Substitutions in a minibinder against a DUF7000 domain-containing protein

Target, a DUF7000 domain-containing protein: MHSIRKDMQEFHEQLRNGAIQRAYRALLSYMMELRIHFKNKYPDSSVSALYQGYMDMTYFAVSPPSLKQRDLKIAIVFNYEAFRFEAWLSGRNRDVNRKYWETFKDRKWPAYRVVTPAKGVDSIVECDLAQGFDLSDSDALTASIETGTNTFIKDIEGILT

Starting binder, a helical minibinder of 93 residues: SDEDEILALIDQLNELLDRVEEGGEPLDRERVRDLLRRLVAVVRRAVSLVHRRHKMEVRDFVARLQQFHREYPDRVDQEIADILAELFVAVNQ

Modelled complex:
């Protein structure tokens, strides 16, 4: 961890030309539009408000009835550190998370990360949805995220039923 | 436990917002302030639990109340907005 003085100097330098502010605004606008897309297209699923964050993560959650009845949700996350879109299976509390981790822990899924419960861990299973994305081609990105999310949900539902 | 108290406070807060959005009732500002202050206190006390296990549920509620404030600007006074800002800081520290 750098000193706060060095961190503030770097922050100022990177902000000078406005590129970070424009990119952040575009990303937040895209995530808001993506949330609206899911809310409109999947009316049987509950869709949360958008959590903006502070450049750690921006997300909203989708809960189809099968997952909601189990106190589970799918977070559609922009992970700033990894710089990619991800889907997370997450439970309401630690007991739900541990219960379903026990269900998935021995599953060999090359495409998904089954996450061992630990301090600071909010997810049970994680899926990469998109990296190397282009926000100027938002329709293609949304199609990719939607397809990946639906596949992730279907795979999870297939184990739980 | 602090986990159970956090979730119970969030459920009560969500019910108060539901009454406004679905029922057309005025927002019970005094009750919201009381429940929010209690939530901030529990989140601060339970830092390791919130950091580890419940930050998404608290973050979900923060996002909901922020959206509610945008949609119903006359219902959320400055005191409630200030307490919400405290909650945002508490859940992310």
């Amino acid at each position: 961890m750098h000193s706060i003085r060095k961190d503030m100097q770097e922050f100022h330098e990177q902000l000078r030309n406005g590129a970070i502010q424009r990119a952040y605004r575009a990303l937040l606008s895209y995530m808001m539009e993506l949330r609206i897309h899911f809310k409109n297209k999947y009316p049987d699923s509950s869709v949360s408000a958008l959590y903006q964050g502070y450049m750690d993560m921006t997300y909203f959650a989708v809960s189809p009835p099968s997952l909601k009845q189990r106190d589970l949700k799918i977070a559609i996350v922009f992970n700033y550190e990894a710089f990619r879109f991800e889907a997370w299976l997450s439970g309401r509390n630690r007991d739900v998370n541990r219960k379903y981790w026990e269900t998935f822990k021995d599953r060999k899924w090359p495409a998904y990360r089954v996450v061992t419960p630990a301090k600071g861990v909010d997810s049970i299973v994680e899926c990469d949805l998109a990296q190397g994305f282009d926000l100027s081609d938002s329709d293609a990105l949304t199609a990719s995220i939607e397809t990946g999310t639906n596949t992730f949900i279907k795979d999870i539902e297939g184990i739980l039923t | 436990s602090d986990e159970d108290e956090i979730l119970a406070l969030i459920d009560q807060l969500n019910e108060l917002l539901d009454r406004v959005e679905e029922g057309g009732e005025p927002l019970d500002r005094e009750r919201v302030r009381d429940l929010l202050r209690r939530l901030v206190a529990v989140v601060r006390r339970a830092v390791s639990l919130v950091h580890r296990r419940h930050k998404m549920e608290v973050r979900d509620f923060v996002a909901r109340l922020q959206q509610f404030h945008r949609e119903y600007p006359d219902r959320v006074d400055q005191e409630i907005a200030d307490i919400l800002a405290e909650l945002f800081v508490a859940v992310n520290q």

The site on the target combined an aromatic patch (Tyr51, Tyr54, Tyr59, Trp88) with basic residues (Lys73, Arg92, Arg94) and a loop running from Lys119 to Asp122. All structures and shifts in binding were computed from predicted interfaces, and none was measured. Each step was applied to the best design so far, termed the parent sequence.

Step 1 was His51Arg, at a binder loop position that rested against target Lys119. With this change in place, predicted binding was weaker than for the parent sequence. The complex could not be modelled reliably, so the cause remained unclear.

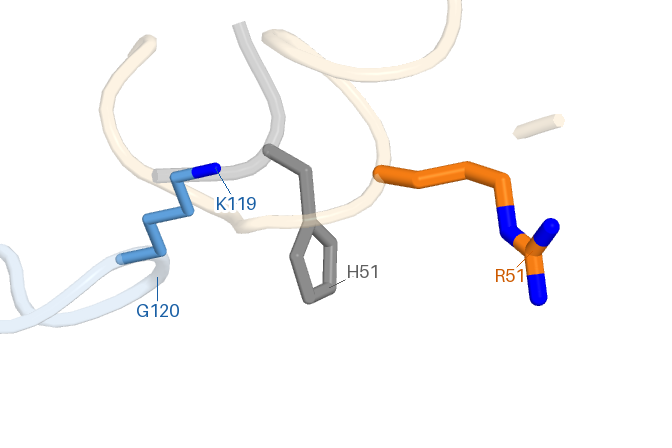
His51Arg near target Lys119 and Gly120, with the old side chain gray, the new one orange and target residues blue. These views use one predicted model apiece and draw its polar contacts as dashes; the description keeps to bonds found in a majority of the models.

Step 2, Asp60Trp, replaced a helix 3 aspartate that formed a hydrogen bond with target Tyr59 and a salt bridge with target Lys73. With tryptophan introduced, computed affinity fell sharply. No dependable binding geometry emerged, but a bulky, uncharged ring was probably a poor substitute for a small carboxylate beside lysine.

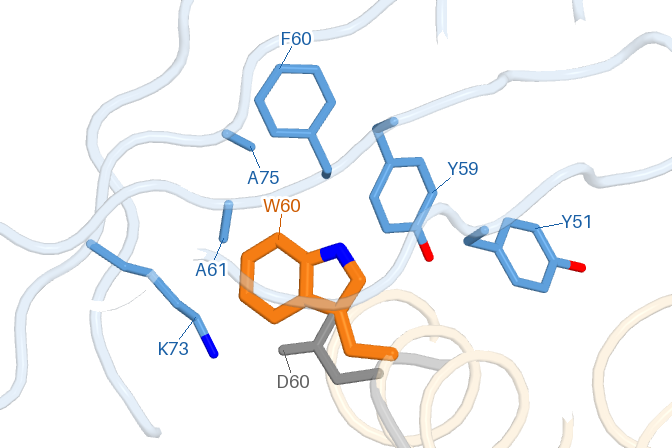
Asp60Trp with target Tyr51, Tyr59 and Lys73.

Step 3 was Lys55Arg+Gln67Tyr, both in helix 3. The lysine had only grazed target Asp122, and the glutamine target Arg35 and Ala49. Relative to the parent sequence, predicted affinity was lowered. The binder's placement was uncertain, leaving no contacts to explain the result.

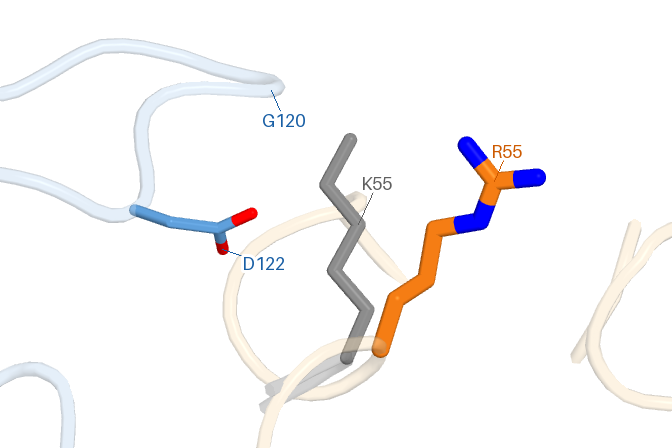
Lys55Arg with target Gly120 and Asp122.

Step 4, Arg53Phe+Phe88Asp, altered a loop arginine that brushed target Arg94 and a helix 4 phenylalanine that lay against target Tyr51. The pair made modelled binding much stronger and was carried forward. Binder Asp88 hydrogen-bonded to target Tyr51 and Tyr54, and binder Val62 settled against the first of these tyrosines. Binder Phe53 made only glancing contact with target Arg94 and Asp122. Tyrosine hydroxyls pair well with a carboxylate, and removing a positive charge near target Arg94 may also have helped, although neither change was tested alone.

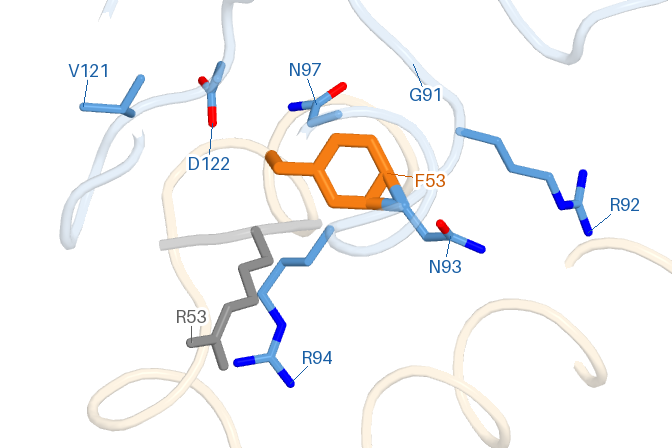
Arg53Phe with target Arg92, Asn93, Arg94 and Asp122.

Step 5 was Glu3Asn+Asp60Asn. In helix 1, binder Glu3 touched target Asn93 and engaged both the backbone and the charge of target Arg94, while binder Asp60 bridged target Tyr59 and Lys73. This variant was predicted to come out behind the parent sequence. Binder Asn60 kept the hydrogen bond to the tyrosine, but binder Asn3 scarcely reached the target. Both salt bridges disappeared, suggesting that charge mattered at one or both positions.

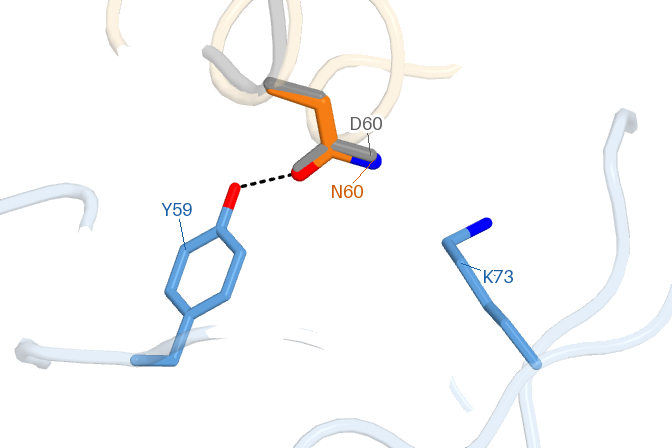
Asp60Asn with target Tyr59 and Lys73.

Step 6, Val50Gly+Arg52Asp, lay in the binder loop, where the valine had no lasting target contact and the arginine leaned on target Gly120. With both changes in place, predicted binding was stronger, and the variant became the parent sequence. The backbone of binder Gly50 hydrogen-bonded to target Lys119, while binder Asp52 formed a salt bridge with target Arg94 and bonded to the backbone of target Gly120. Nearby, binder Phe53 (through its backbone) and His54 gained hydrogen bonds to target Arg94 and Ser90, respectively. The charge reversal plausibly suited this basic surface, and glycine may have let the loop fit more closely.

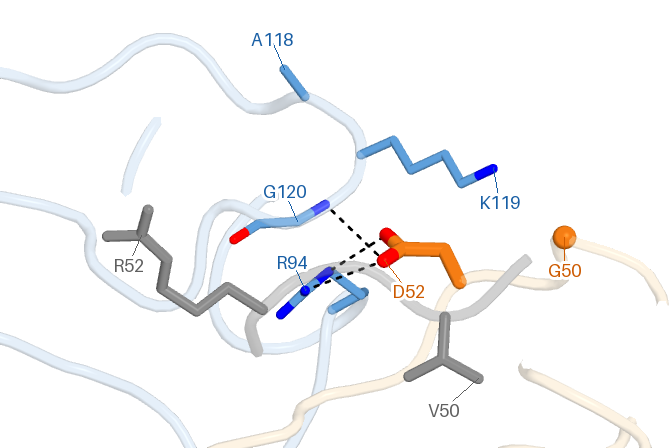
Val50Gly+Arg52Asp with target Arg94, Ala118, Lys119 and Gly120, the old binder superimposed on the new pose.

Step 7 was Met56Asp+Glu57Tyr in helix 3. The methionine nestled among target Tyr59, Lys73, Ala75, Trp88 and Asp122, and the glutamate paired with target Lys73 and touched target Arg92. With these changes introduced, computed affinity fell steeply. Binder Asp56 retained the backbone hydrogen bonds but lost most of the packing and sat near the like charge of target Asp122. Binder Tyr57 lacked the salt bridge. Lost hydrophobic contact and poorer charge matching probably both contributed.

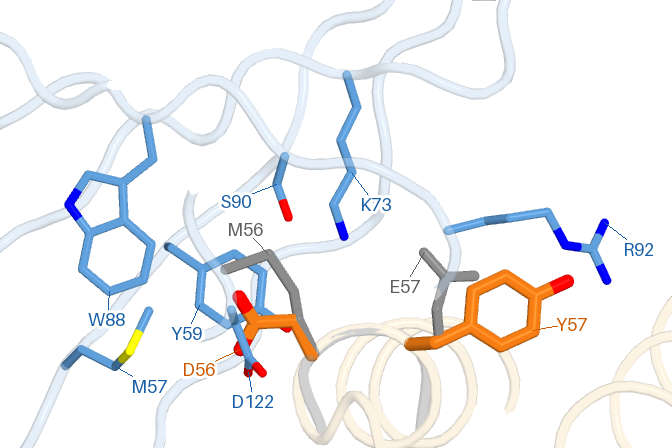
Met56Asp+Glu57Tyr with target Tyr59, Lys73, Trp88, Arg92 and Asp122.

Step 8, His54Gln, concerned a binder loop residue that hydrogen-bonded to target Ser90, Asp122 and the Gly91 backbone. Relative to the parent sequence, predicted affinity was raised, and the change was kept. The glutamine bonded to target Ser90, Arg94 and Asn97 and to the backbones of target Gly91 and Asp122. Its flexible amide, both donor and acceptor, apparently fitted this polar niche better than the ring had.

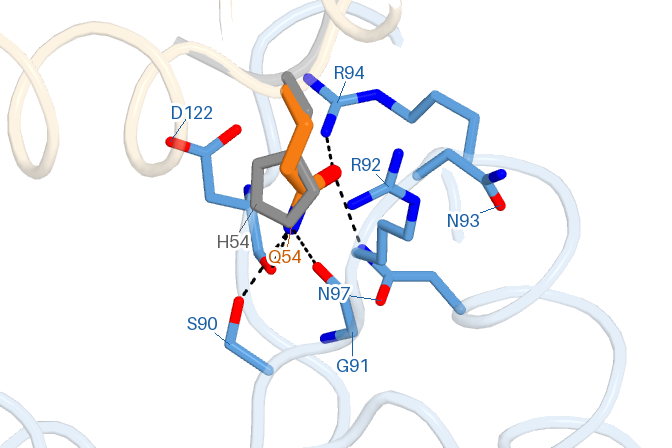
His54Gln with target Ser90, Gly91, Arg94, Asn97 and Asp122.

Step 9 was Gly50Tyr+Glu57His, replacing the glycine whose backbone bonded to target Lys119 and the glutamate paired with target Lys73. The combination made modelled binding weaker. Binder Tyr50 preserved the backbone bond, whereas binder His57 merely skimmed target Arg92. The missing salt bridge was a likely cause, though a stiffer loop could not be excluded.

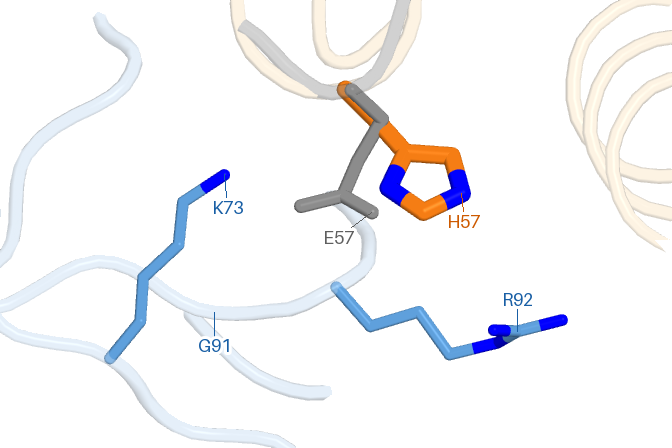
Glu57His with target Lys73, Gly91 and Arg92.

Step 10, Asp52Tyr+Arg59His, involved a loop aspartate and a helix 3 arginine that formed salt bridges with target Arg94 and Asp56, respectively. If tested, this variant would be expected to trail the parent sequence. Binder Tyr52 lay along target Arg94, Ala118 and Lys119 and bonded to the backbone of target Val121, and binder His59 bonded to target Tyr51. These contacts seemingly failed to offset the loss of both salt bridges and of the hydrogen bonds from binder Phe53 and Gln54 to target Arg94.

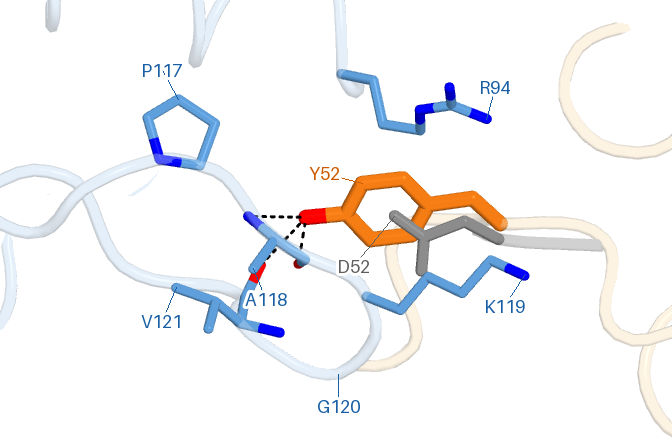
Asp52Tyr with target Arg94, Ala118, Lys119 and Val121.

Step 11 was Gln67Glu+Glu86Gln. The helix 3 glutamine touched target Ala49, and the helix 4 glutamate had no consistent partner on the target. With the pair in place, predicted binding was about the same, and the parent sequence was retained. Binder Glu67 added a salt bridge to target Arg35, while binder Gln86 remained unengaged. The new ion pair may have gained little over interactions with water.

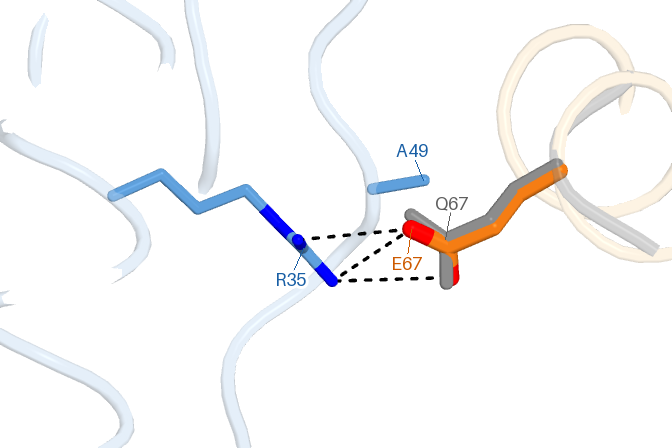
Gln67Glu with target Arg35 and Ala49.

Step 12, Glu3Tyr+Asp88Pro, replaced the glutamate lying against target Asn93 and Arg94 and the aspartate bonded to target Tyr51 and Tyr54. Once both were introduced, computed affinity dropped by a wide margin. Binder Tyr3 exchanged a hydrogen bond to the backbone of target Arg94 for one to target Asp95. Binder Pro88 only rested on target Tyr54, and target Tyr51 also lost its packing with binder Val62 and its bond to binder Asn92. Proline lacks a polar side chain and may have distorted helix 4, but its share of the effect was not isolated.

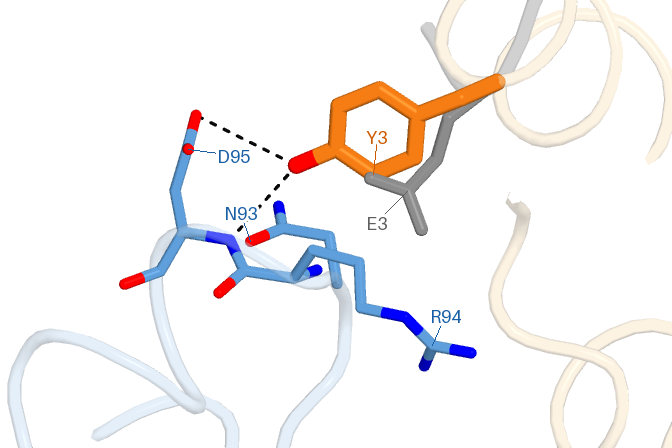
Glu3Tyr with target Asn93, Arg94 and Asp95.

Step 13 was Lys55Val+Asp88Trp. The lysine's backbone bonded to target Asp122, and the aspartate held target Tyr51 and Tyr54. Compared with the parent sequence, predicted affinity was reduced. Binder Val55 kept the backbone bond. Binder Trp88 still hydrogen-bonded to target Tyr51 but no longer to target Tyr54, and binder Val62 lost its packing, so the large ring probably fitted the tyrosines less well.

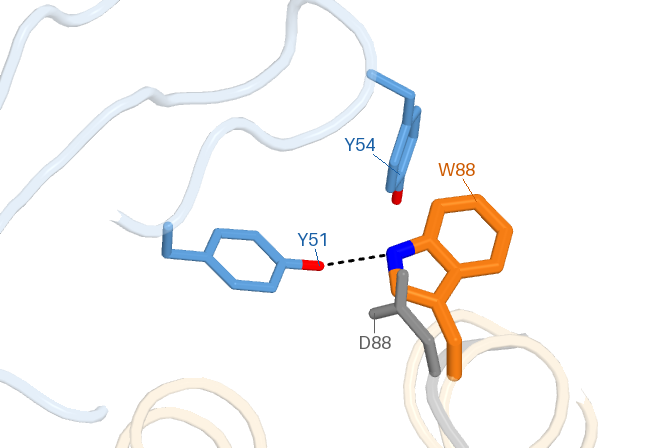
Asp88Trp with target Tyr51 and Tyr54.

Step 14, Ala63Gly, removed a helix 3 methyl group that sat against target Ala49 and Tyr51. It made essentially no difference to modelled binding and was not kept. The glycine only lightly contacted target Ala49, Leu50 and Tyr51, implying that the methyl had contributed little.

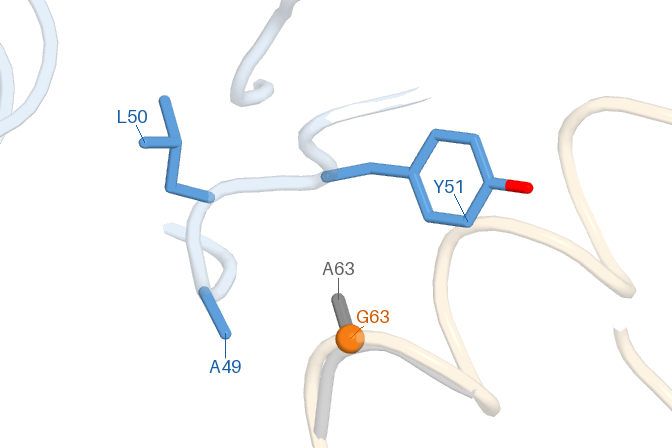
Ala63Gly with target Ala49, Leu50 and Tyr51.

Step 15 was Glu57Arg+Asp88Pro, at the glutamate paired with target Lys73 and the aspartate bonded to target Tyr51 and Tyr54. The prediction placed this variant behind the parent sequence. Binder Arg57 hydrogen-bonded to target Ser90 and the Gly91 backbone but brought a positive charge close to target Lys73, and binder Pro88 bonded to neither tyrosine. Repulsion and the lost bonds probably outweighed the gains.

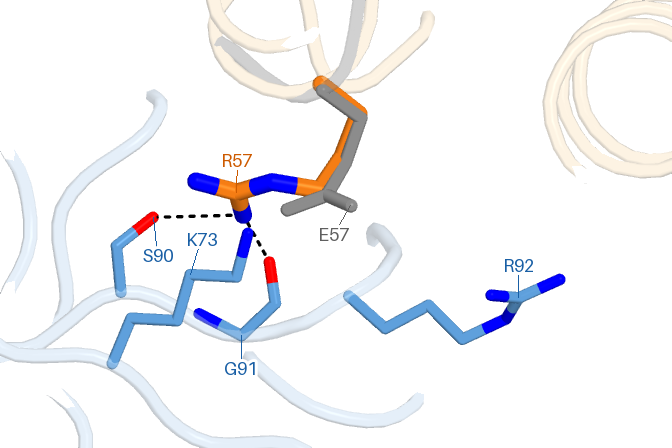
Glu57Arg with target Lys73, Ser90, Gly91 and Arg92.

The best design overall was that of step 8, which carried Val50Gly+Arg52Asp+Arg53Phe+His54Gln+Phe88Asp. It was predicted to bind far more strongly than the start, through a confidently modelled interface.

Final binder: SDEDEILALIDQLNELLDRVEEGGEPLDRERVRDLLRRLVAVVRRAVSLGHDFQKMEVRDFVARLQQFHREYPDRVDQEIADILAELDVAVNQ

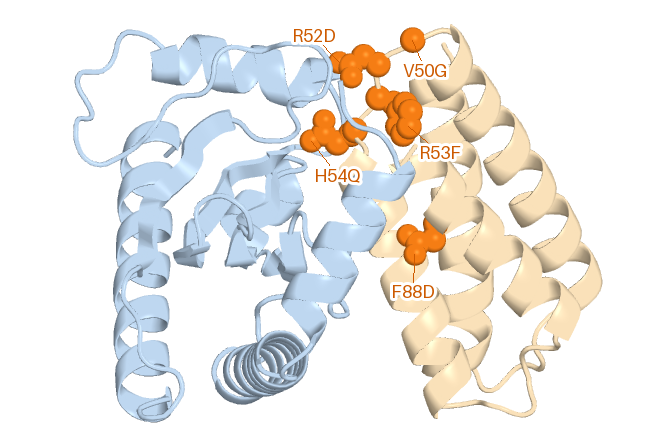
The final complex, with the target pale blue, the binder pale orange and side chains that differ from the start as orange spheres.

Taken together, the predictions favored acidic binder residues opposite the target's basic ones, with Asp52 facing target Arg94 and both Glu57 and Asp60 facing target Lys73. They also favored hydrophobic Met56 against target Tyr59 and Trp88, a carboxylate at binder position 88 for target Tyr51 and Tyr54, and a binder loop carrying flexible Gly50, uncharged Phe53 and the amide of Gln54. Of these preferences, only those at positions 54 and 60 rested on single changes. Binder positions 63, 67 and 86 tolerated conservative substitutions. The predictions argued against removing the central salt bridges, placing like charges beside target Lys73 or Asp122, and using arginine at binder position 51 or proline or tryptophan at binder position 88.